A minibinder against a RelE/ParE family toxin

The surface the binder covers is formed by two helical stretches of a bacterial RelE/ParE family toxin, from a type II toxin-antitoxin system. One, near the start of the chain, presents a phenylalanine and an aspartate. The other, near the end, mixes hydrophobic side chains with arginines and a glutamate. All structures and changes in binding described here are computed, not measured.

Target sequence: MTLPISVAPAATFDIADGTTAYEATRSGLGREFLHELRRARFQIERFPAGSQQVLPGVWRCLIRRFPFGVFYRTLPDRIEIVAVLPTQADPFRLTVRAELARSQ

Starting binder, 78 residues: QETAFEEAKAAIKEMREALKHPLTPNEVRKIFYGVEAIMIKARNLLDEEEQEEIKKELKEILEELAKSAAYKILEELQ

Here is the predicted structure of the unmutated complex.
């Protein structure tokens, strides 16, 4: 059984910004970015332990073709995507995103 | 002279006022990035007790913001 995925508010805005930026460079590129993001999401869902840990409790799954990563943590009841940022995102920023994502 | 803590609280109050009304996508993004900026400053300038208070308030704003705006942002993404 796989854990459900939730997307933190900050990650939702990351996805919107990335998609909009790629679409502005070329019509259709935003959709291609979303496609690769969905593939990364499926991989996280099936193999949450298969990604690289980039901070204590935070993992990064690479998005194919685009220099972005999906940053997530595993909670007892769900996998939470906390950010969708450039692959080499600043660890301090990631720490802030993880703190802001926690509901309790 | 306003302290960093008082500045953060004032900014949060303005965000709460803005959330009482429907927001445009640009306003949503502006508030979201404002939340991130406030938290970054809080971690650099405030003590632990003040940081926890600011963090709690920012999380409440984010939850409200996401519920009010997430549908519209996702709709734009198709």
């Amino acid at each position: 059984m796989t854990l459900p995925i939730s997307v933190a508010p900050a990650a939702t805005f990351d996805i919107a910004d990335g998609t909009t930026a790629y679409e502005a460079t070329r019509s259709g590129l935003g959709r291609e970015f979303l496609h690769e993001l969905r593939r990364a999401r499926f991989q996280i869902e099936r193999f949450p332990a298969g990604s690289q840990q980039v901070l204590p409790g935070v993992w990064r799954c690479l998005i194919r073709r685009f220099p972005f990563g999906v940053f997530y943590r595993t909670l007892p009841d769900r996998i939470e995507i906390v950010a969708v940022l450039p692959t080499q995102a600043d660890p301090f920023r990631l720490t802030v995103r993880a703190e802001l994502a926690r509901s309790q | 002279q306003e302290t960093a803590f008082e500045e953060a609280k004032a900014a949060i109050k303005e965000m709460r006022e803005a959330l009482k009304h429907p927001l445009t996508p640009n306003e949503v993004r502006k508030i979201f990035y404002g939340v991130e900026a406030i938290m970054i400053k809080a971690r650099n300038l405030l003590d632990e007790e003040e940081q926890e208070e600011i963090k709690k308030e920012l999380k409440e704003i984010l939850e409200e913001l996401a519920k009010s705006a997430a549908y519209k942002i996702l709709e734009e993404l198709q």

The binder meets the target with its second and third helices. Each variant is made from the parent, the best design so far, and compared with it. Mutations are always in the binder, and the toxin's residues are marked with the word "target".

Ile40→Val + Arg43→Ala shortens two side chains on helix 2. Both rest on target Phe92, and Ile40 also meets target Val96. Predicted binding is reduced. The variant cannot be placed reliably on the target, so its contacts are unknown, though trimming both residues may leave too little to cover this hydrophobic patch.

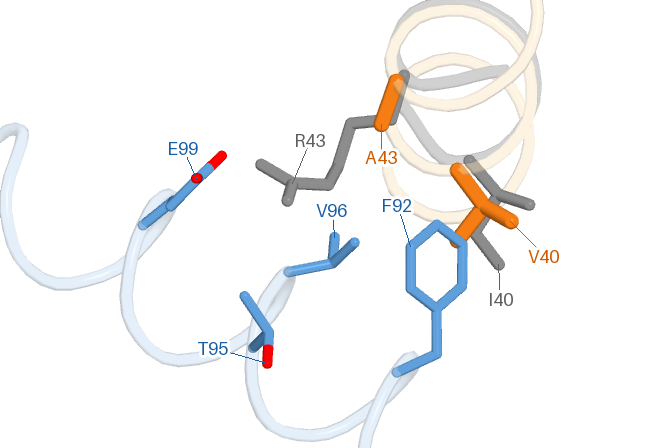
Ile40→Val + Arg43→Ala near target Phe92 and Val96, with old side chains gray, new ones orange and target residues blue. In every panel, a dashed line is a polar contact in that particular model; some don't hold up in repeat predictions, and the text doesn't count them.

Lys59→Thr + Leu62→Gln + Leu77→Pro alters helix 3. Lys59 hydrogen-bonds to the backbone of target Glu99 and, like Leu62, lies against target Leu100, while Leu77 grazes target Ile15 and Leu34. The variant scores below the parent. Thr59 meets target Ser103 instead, Gln62 only brushes target Leu100 and Gln104, and Pro77 has no lasting contact. Uncovering the target leucine is a plausible cost, although proline may also fray the helix end.

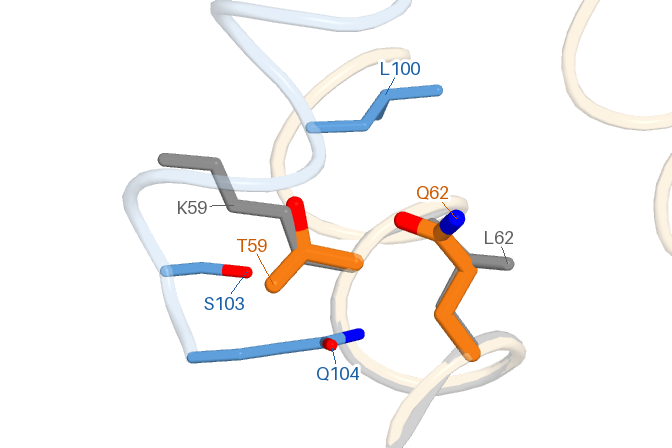
Lys59→Thr + Leu62→Gln beside target Leu100, Ser103 and Gln104.

Asn44→Gln + Leu77→Val lengthens an amide that sits on target Phe92 and shortens the same peripheral leucine. Predicted binding is essentially unchanged, and the parent stays. Gln44 only skims the ring and Val77 makes no stable contact, suggesting that neither original contact contributes much.

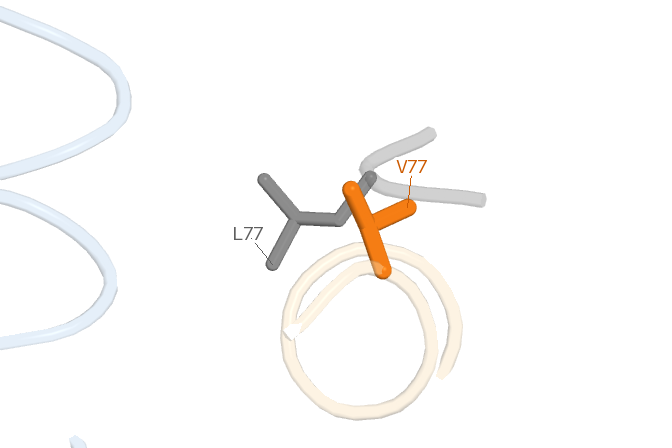
Leu77→Val, with no target residue near enough to draw.

Arg43→Phe + Leu65→Tyr puts aromatic rings at positions that touch target Phe92 and Phe13, respectively. The pair ranks level with the parent and is not kept. Phe43 spreads over target Phe92, Val96 and Glu99, whereas Tyr65 loses touch with the target. A gain at one site may cancel a loss at the other.

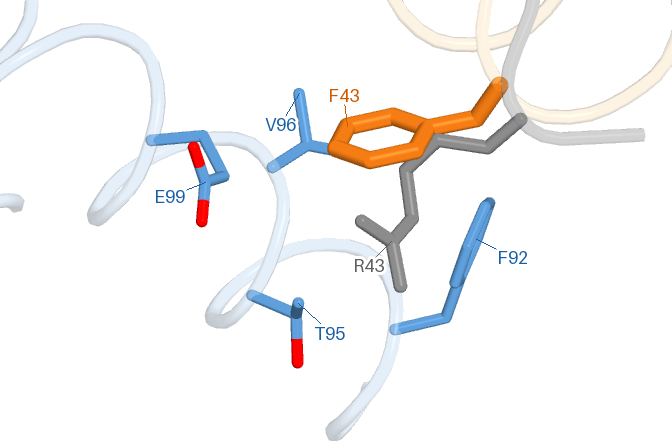
Arg43→Phe among target Phe92, Val96 and Glu99.

Ile40→Ala + Ile73→Met changes one isoleucine lying on target Phe92 and Val96 and another, on helix 3, with no regular partner. Predicted binding is improved, and this becomes the parent. Ala40 retains only target Phe92, and Met73 finds no consistent contact. The contacts do not explain the gain, which could come from either mutation.

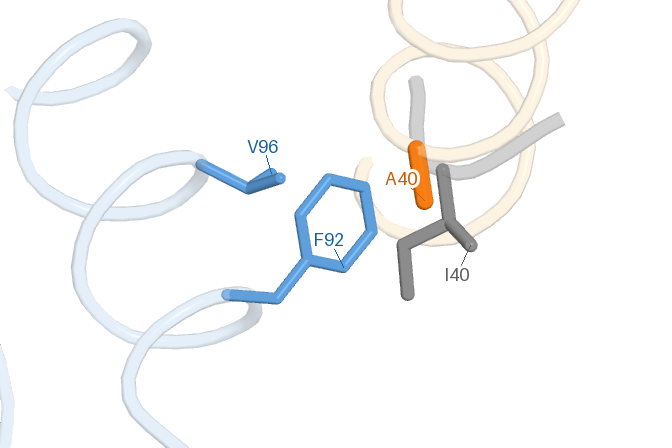
Ile40→Ala facing target Phe92 and Val96.

Pro25→Arg + Lys59→Arg replaces an unengaged proline early in helix 2 and the lysine at target Glu99 and Leu100. The change is predicted to be harmless but no help, so it is dropped. Arg25 just reaches target Ala16, while Arg59 keeps the backbone hydrogen bond but leaves the leucine. Neither arginine forms a salt bridge, which may be why little changes.

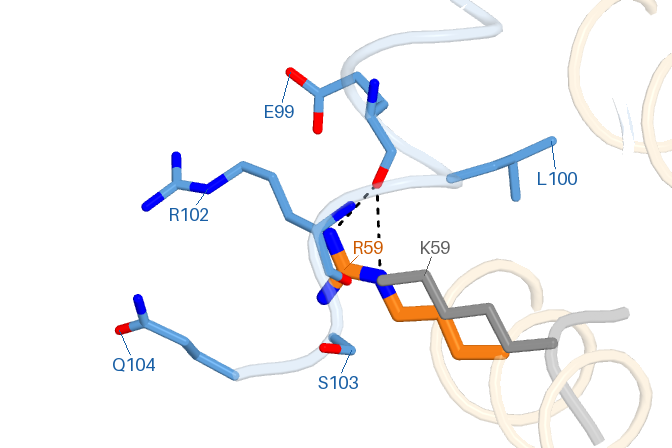
Lys59→Arg near target Glu99, Leu100 and Arg102.

Glu36→His + Ala40→Asn + Lys59→Asn replaces the helix 2 glutamate that forms salt bridges with target Arg93 and Arg97, the alanine on target Phe92, and the same lysine. The variant ranks far worse and has no dependable placement. Histidine cannot supply the negative charge that suits two arginines, making it a likely cause, though the asparagines may contribute.

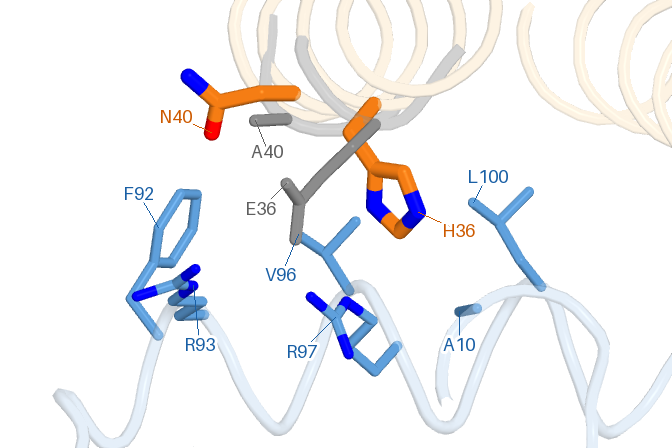
Glu36→His + Ala40→Asn with target Phe92, Arg93 and Arg97.

Pro25→Arg + Arg43→Ile + Asn44→Gln revisits three positions on helix 2. In this parent Pro25 is free of the target, Arg43 lies on target Phe92 and pairs with target Glu99, and Asn44 grazes the same phenylalanine. The combination is computed to be favorable, and all three are carried forward. Ile43 covers target Phe92, Val96 and Glu99, Gln44 settles on the ring, and binder Lys55 takes over the salt bridge. Arg25 has no steady partner. Better hydrophobic packing at 43 is a reasonable explanation, but it is not tested alone.

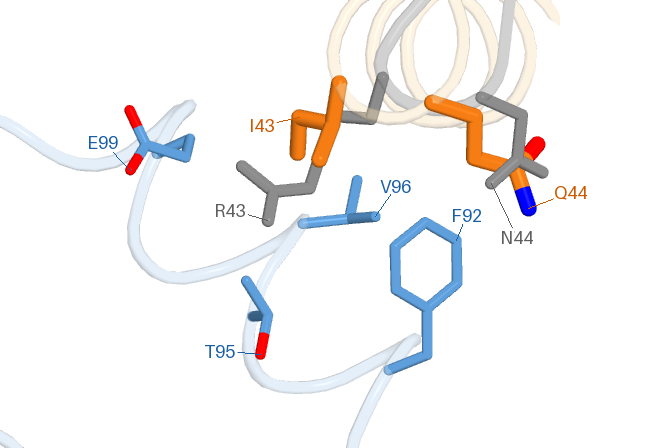
Arg43→Ile + Asn44→Gln against target Phe92, Val96 and Glu99.

Glu36→Ile + Lys59→Gln exchanges the glutamate at target Arg93 and Arg97 for a hydrophobic residue and neutralizes the lysine on target Leu100. Predicted binding is greatly reduced, and no trustworthy bound arrangement emerges. Both variants lacking Glu36 fare very poorly, which points to its salt bridges, with the caveat that both also change Lys59.

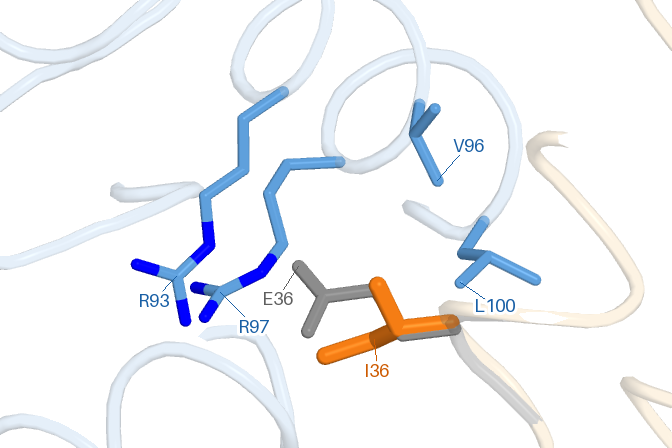
Glu36→Ile, overlaid on the parent's pose, near target Arg93 and Arg97.

Val28→Asp + Lys55→Phe + Leu58→Tyr spans both target stretches. Val28 on helix 2 touches target Phe13, while on helix 3 Lys55 pairs with target Glu99 and Leu58 meets target Leu100. The variant scores far below the parent. Asp28 hardly reaches the ring and Phe55 cannot form the salt bridge. Tyr58 stays on the leucine, but binder Val35, Met39 and Ile43 each lose a hydrophobic contact. Although binder Arg25 gains a salt bridge to target Asp17, the added bulk and the charge beside a ring probably disturb the overall fit.

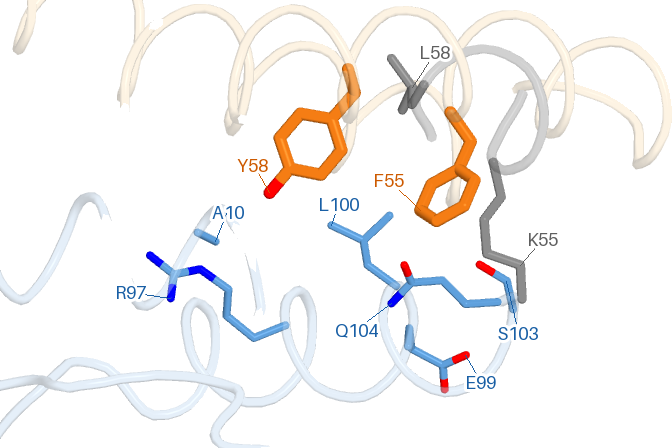
Lys55→Phe + Leu58→Tyr around target Glu99, Leu100 and Ser103.

Phe32→Met + Met39→Ala changes two helix 2 residues, the first lying on target Ala10 and Phe13 and the second on target Val96 and Leu100. Predicted binding is about the same, and the parent is retained. Met32 touches target Pro9 and Ala10, and Ala39 keeps only the leucine. Either both changes are tolerated or their effects offset each other.

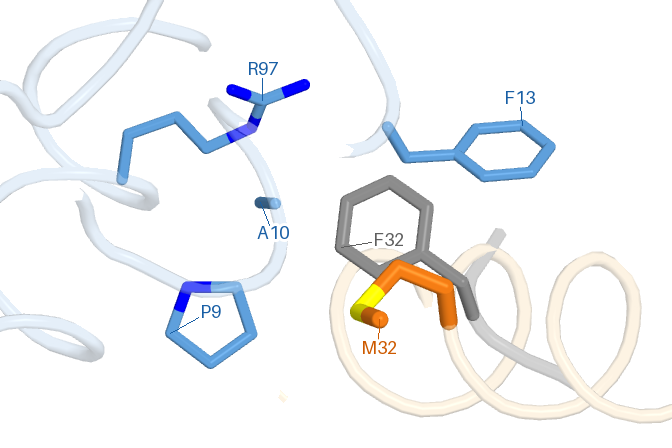
Phe32→Met beside target Pro9, Ala10 and Phe13.

Ile43→Thr + Leu62→Phe puts a small polar residue where isoleucine covers target Phe92, Val96 and Glu99, and enlarges a leucine resting on target Leu100. This is predicted to be very harmful. Thr43 holds none of those contacts, while Phe62 remains on the target leucine. Lost packing at 43, crowding at 62, or both could be responsible.

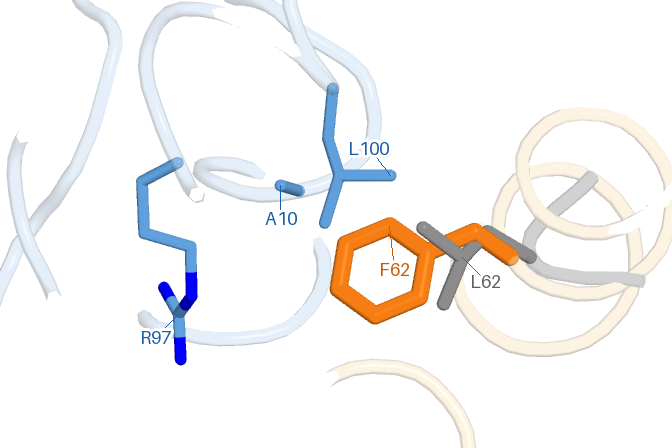
Leu62→Phe near target Ala10, Arg97 and Leu100.

Met39→Leu + Leu74→Phe keeps both sites hydrophobic. Met39 contacts target Val96 and Leu100, and Leu74 on helix 3 contacts target Phe13 and Ala16. The variant ranks worse. Both new residues keep those partners, and Leu39 adds target Glu99. However, binder Leu58 and Lys59 come off target Leu100 as binder Phe32 moves onto it, so the new shapes may unsettle the surrounding packing.

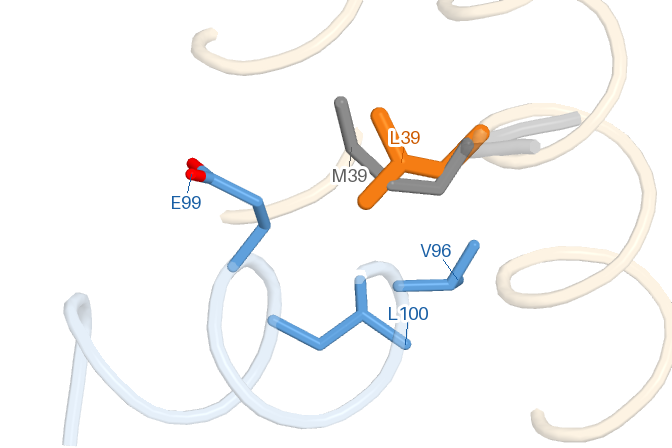
Met39→Leu over target Val96, Glu99 and Leu100.

Arg29→Ser + Phe32→Met replaces a helix 2 arginine salt-bridged to target Asp17 and the ring lying on target Ala10 and Phe13. The variant scores above the parent and takes its place. Ser29 sits against target Phe13, and Met32 spans target Pro9, Ala10 and Phe13. New hydrogen bonds link binder Arg25 to the backbone of target Ala16, and the backbone of binder Leu77 to target Arg38. Slimmer side chains may accommodate the target phenylalanine better, though the two mutations cannot be credited separately.

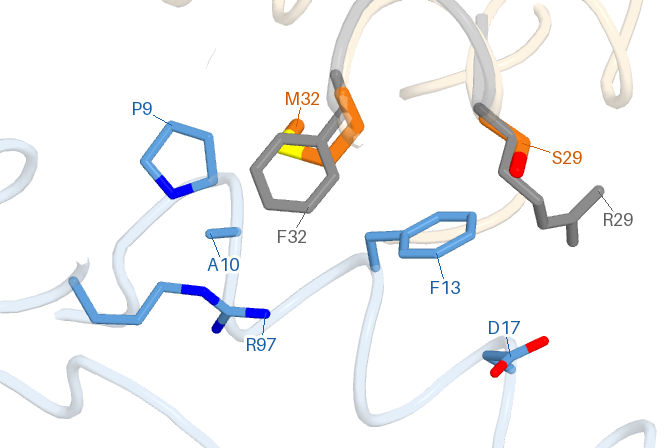
Arg29→Ser + Phe32→Met with target Pro9, Ala10, Phe13 and Asp17.

Val28→Leu + Ala70→Val enlarges one residue on each contacting helix, neither in steady touch with the target in this parent. Predicted binding is improved, and both are kept. Leu28 only brushes target Phe13, and Val70 target Thr12 and Ala16, but the whole binder shifts. Its Arg25 trades hydrogen bonds for a salt bridge with target Asp17 and packing on target Ala21, and its Leu62 reaches target Ala10. The benefit probably comes from this repositioning.

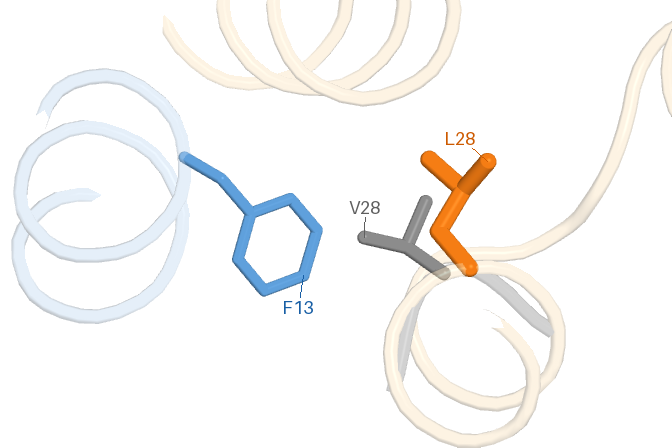
Val28→Leu next to target Phe13, with the old binder overlaid on the new pose.

Thr24→Ser + Val35→Ile + Leu45→Glu includes one interface residue, Val35 on helix 2, which touches target Leu100. Thr24, in a loop, and Leu45, on helix 2, have no stable partners. The set is computed to be neutral and is not adopted. Ile35 meets the same leucine and the other two stay unengaged. Binder Met32 loses target Ala10, apparently at little cost.

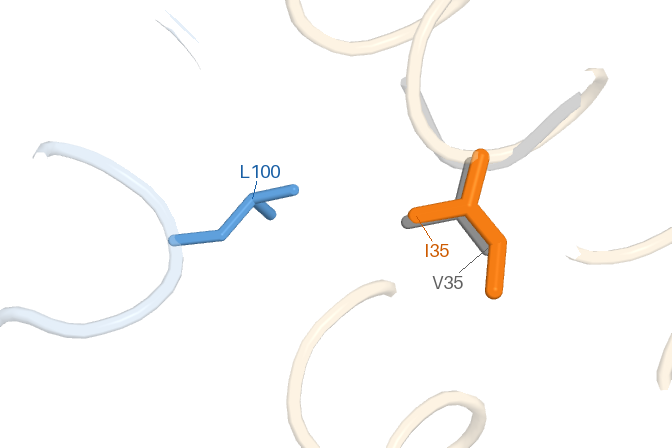
Val35→Ile against target Leu100.

Ile43→Val + Lys59→Ser shortens the isoleucine on target Val96 and Glu99 and the lysine now hydrogen-bonded to the backbone of target Arg102. The variant ranks about the same, leaving the parent in place. Val43 just grazes target Glu99, and Ser59 target Ser103 and Gln104. In this pose, neither longer side chain seems essential.

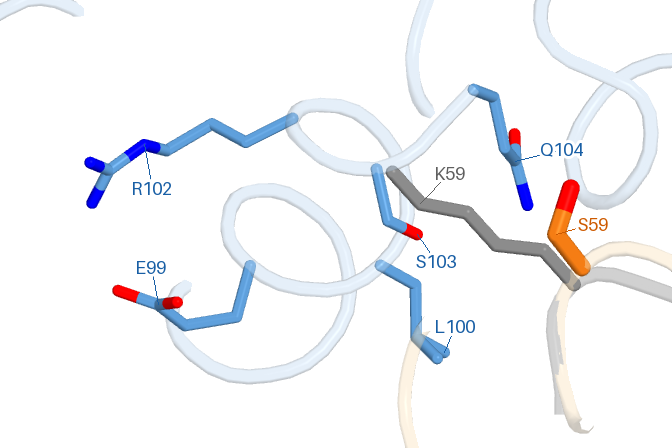
Lys59→Ser near target Arg102, Ser103 and Gln104.

The best design carries Pro25→Arg + Val28→Leu + Arg29→Ser + Phe32→Met + Ile40→Ala + Arg43→Ile + Asn44→Gln + Ala70→Val + Ile73→Met. It ranks far better than the start, and its interface is predicted with confidence.

Final sequence: QETAFEEAKAAIKEMREALKHPLTRNELSKIMYGVEAIMAKAIQLLDEEEQEEIKKELKEILEELAKSAVYKMLEELQ

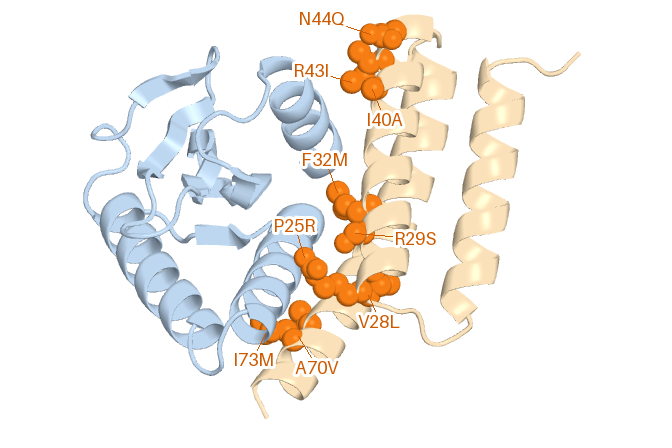
The final complex, with the target pale blue, the binder pale orange and side chains that differ from the start as orange spheres.

The predictions favor a binder with a glutamate at 36, facing target Arg93 and Arg97, and nonaromatic hydrophobic residues nearby. Binder Val35, Met39, Leu58 and Leu62 surround target Leu100, binder Ile43 covers target Val96, and a small alanine at 40 suffices against target Phe92. At the edge, binder Lys55 pairs with target Glu99.

On the other target stretch, the favored arrangement has binder Arg25 and Ser29 sharing target Asp17, a flexible methionine at 32 over target Ala10 and Phe13, and leucine at 28 together with valine at 70. Helix 3 extends the interface, with binder Met73 and Leu77 both reaching target Thr19.

The predictions disfavor variants that remove the charge at 36, put glutamine or phenylalanine at 62, or use alanine or threonine at 43, although valine is tolerated there. They also disfavor aspartate at 28 combined with rings at 55 and 58, and leucine at 39 combined with phenylalanine at 74. Because every variant carries several mutations, each preference for a single position remains an inference.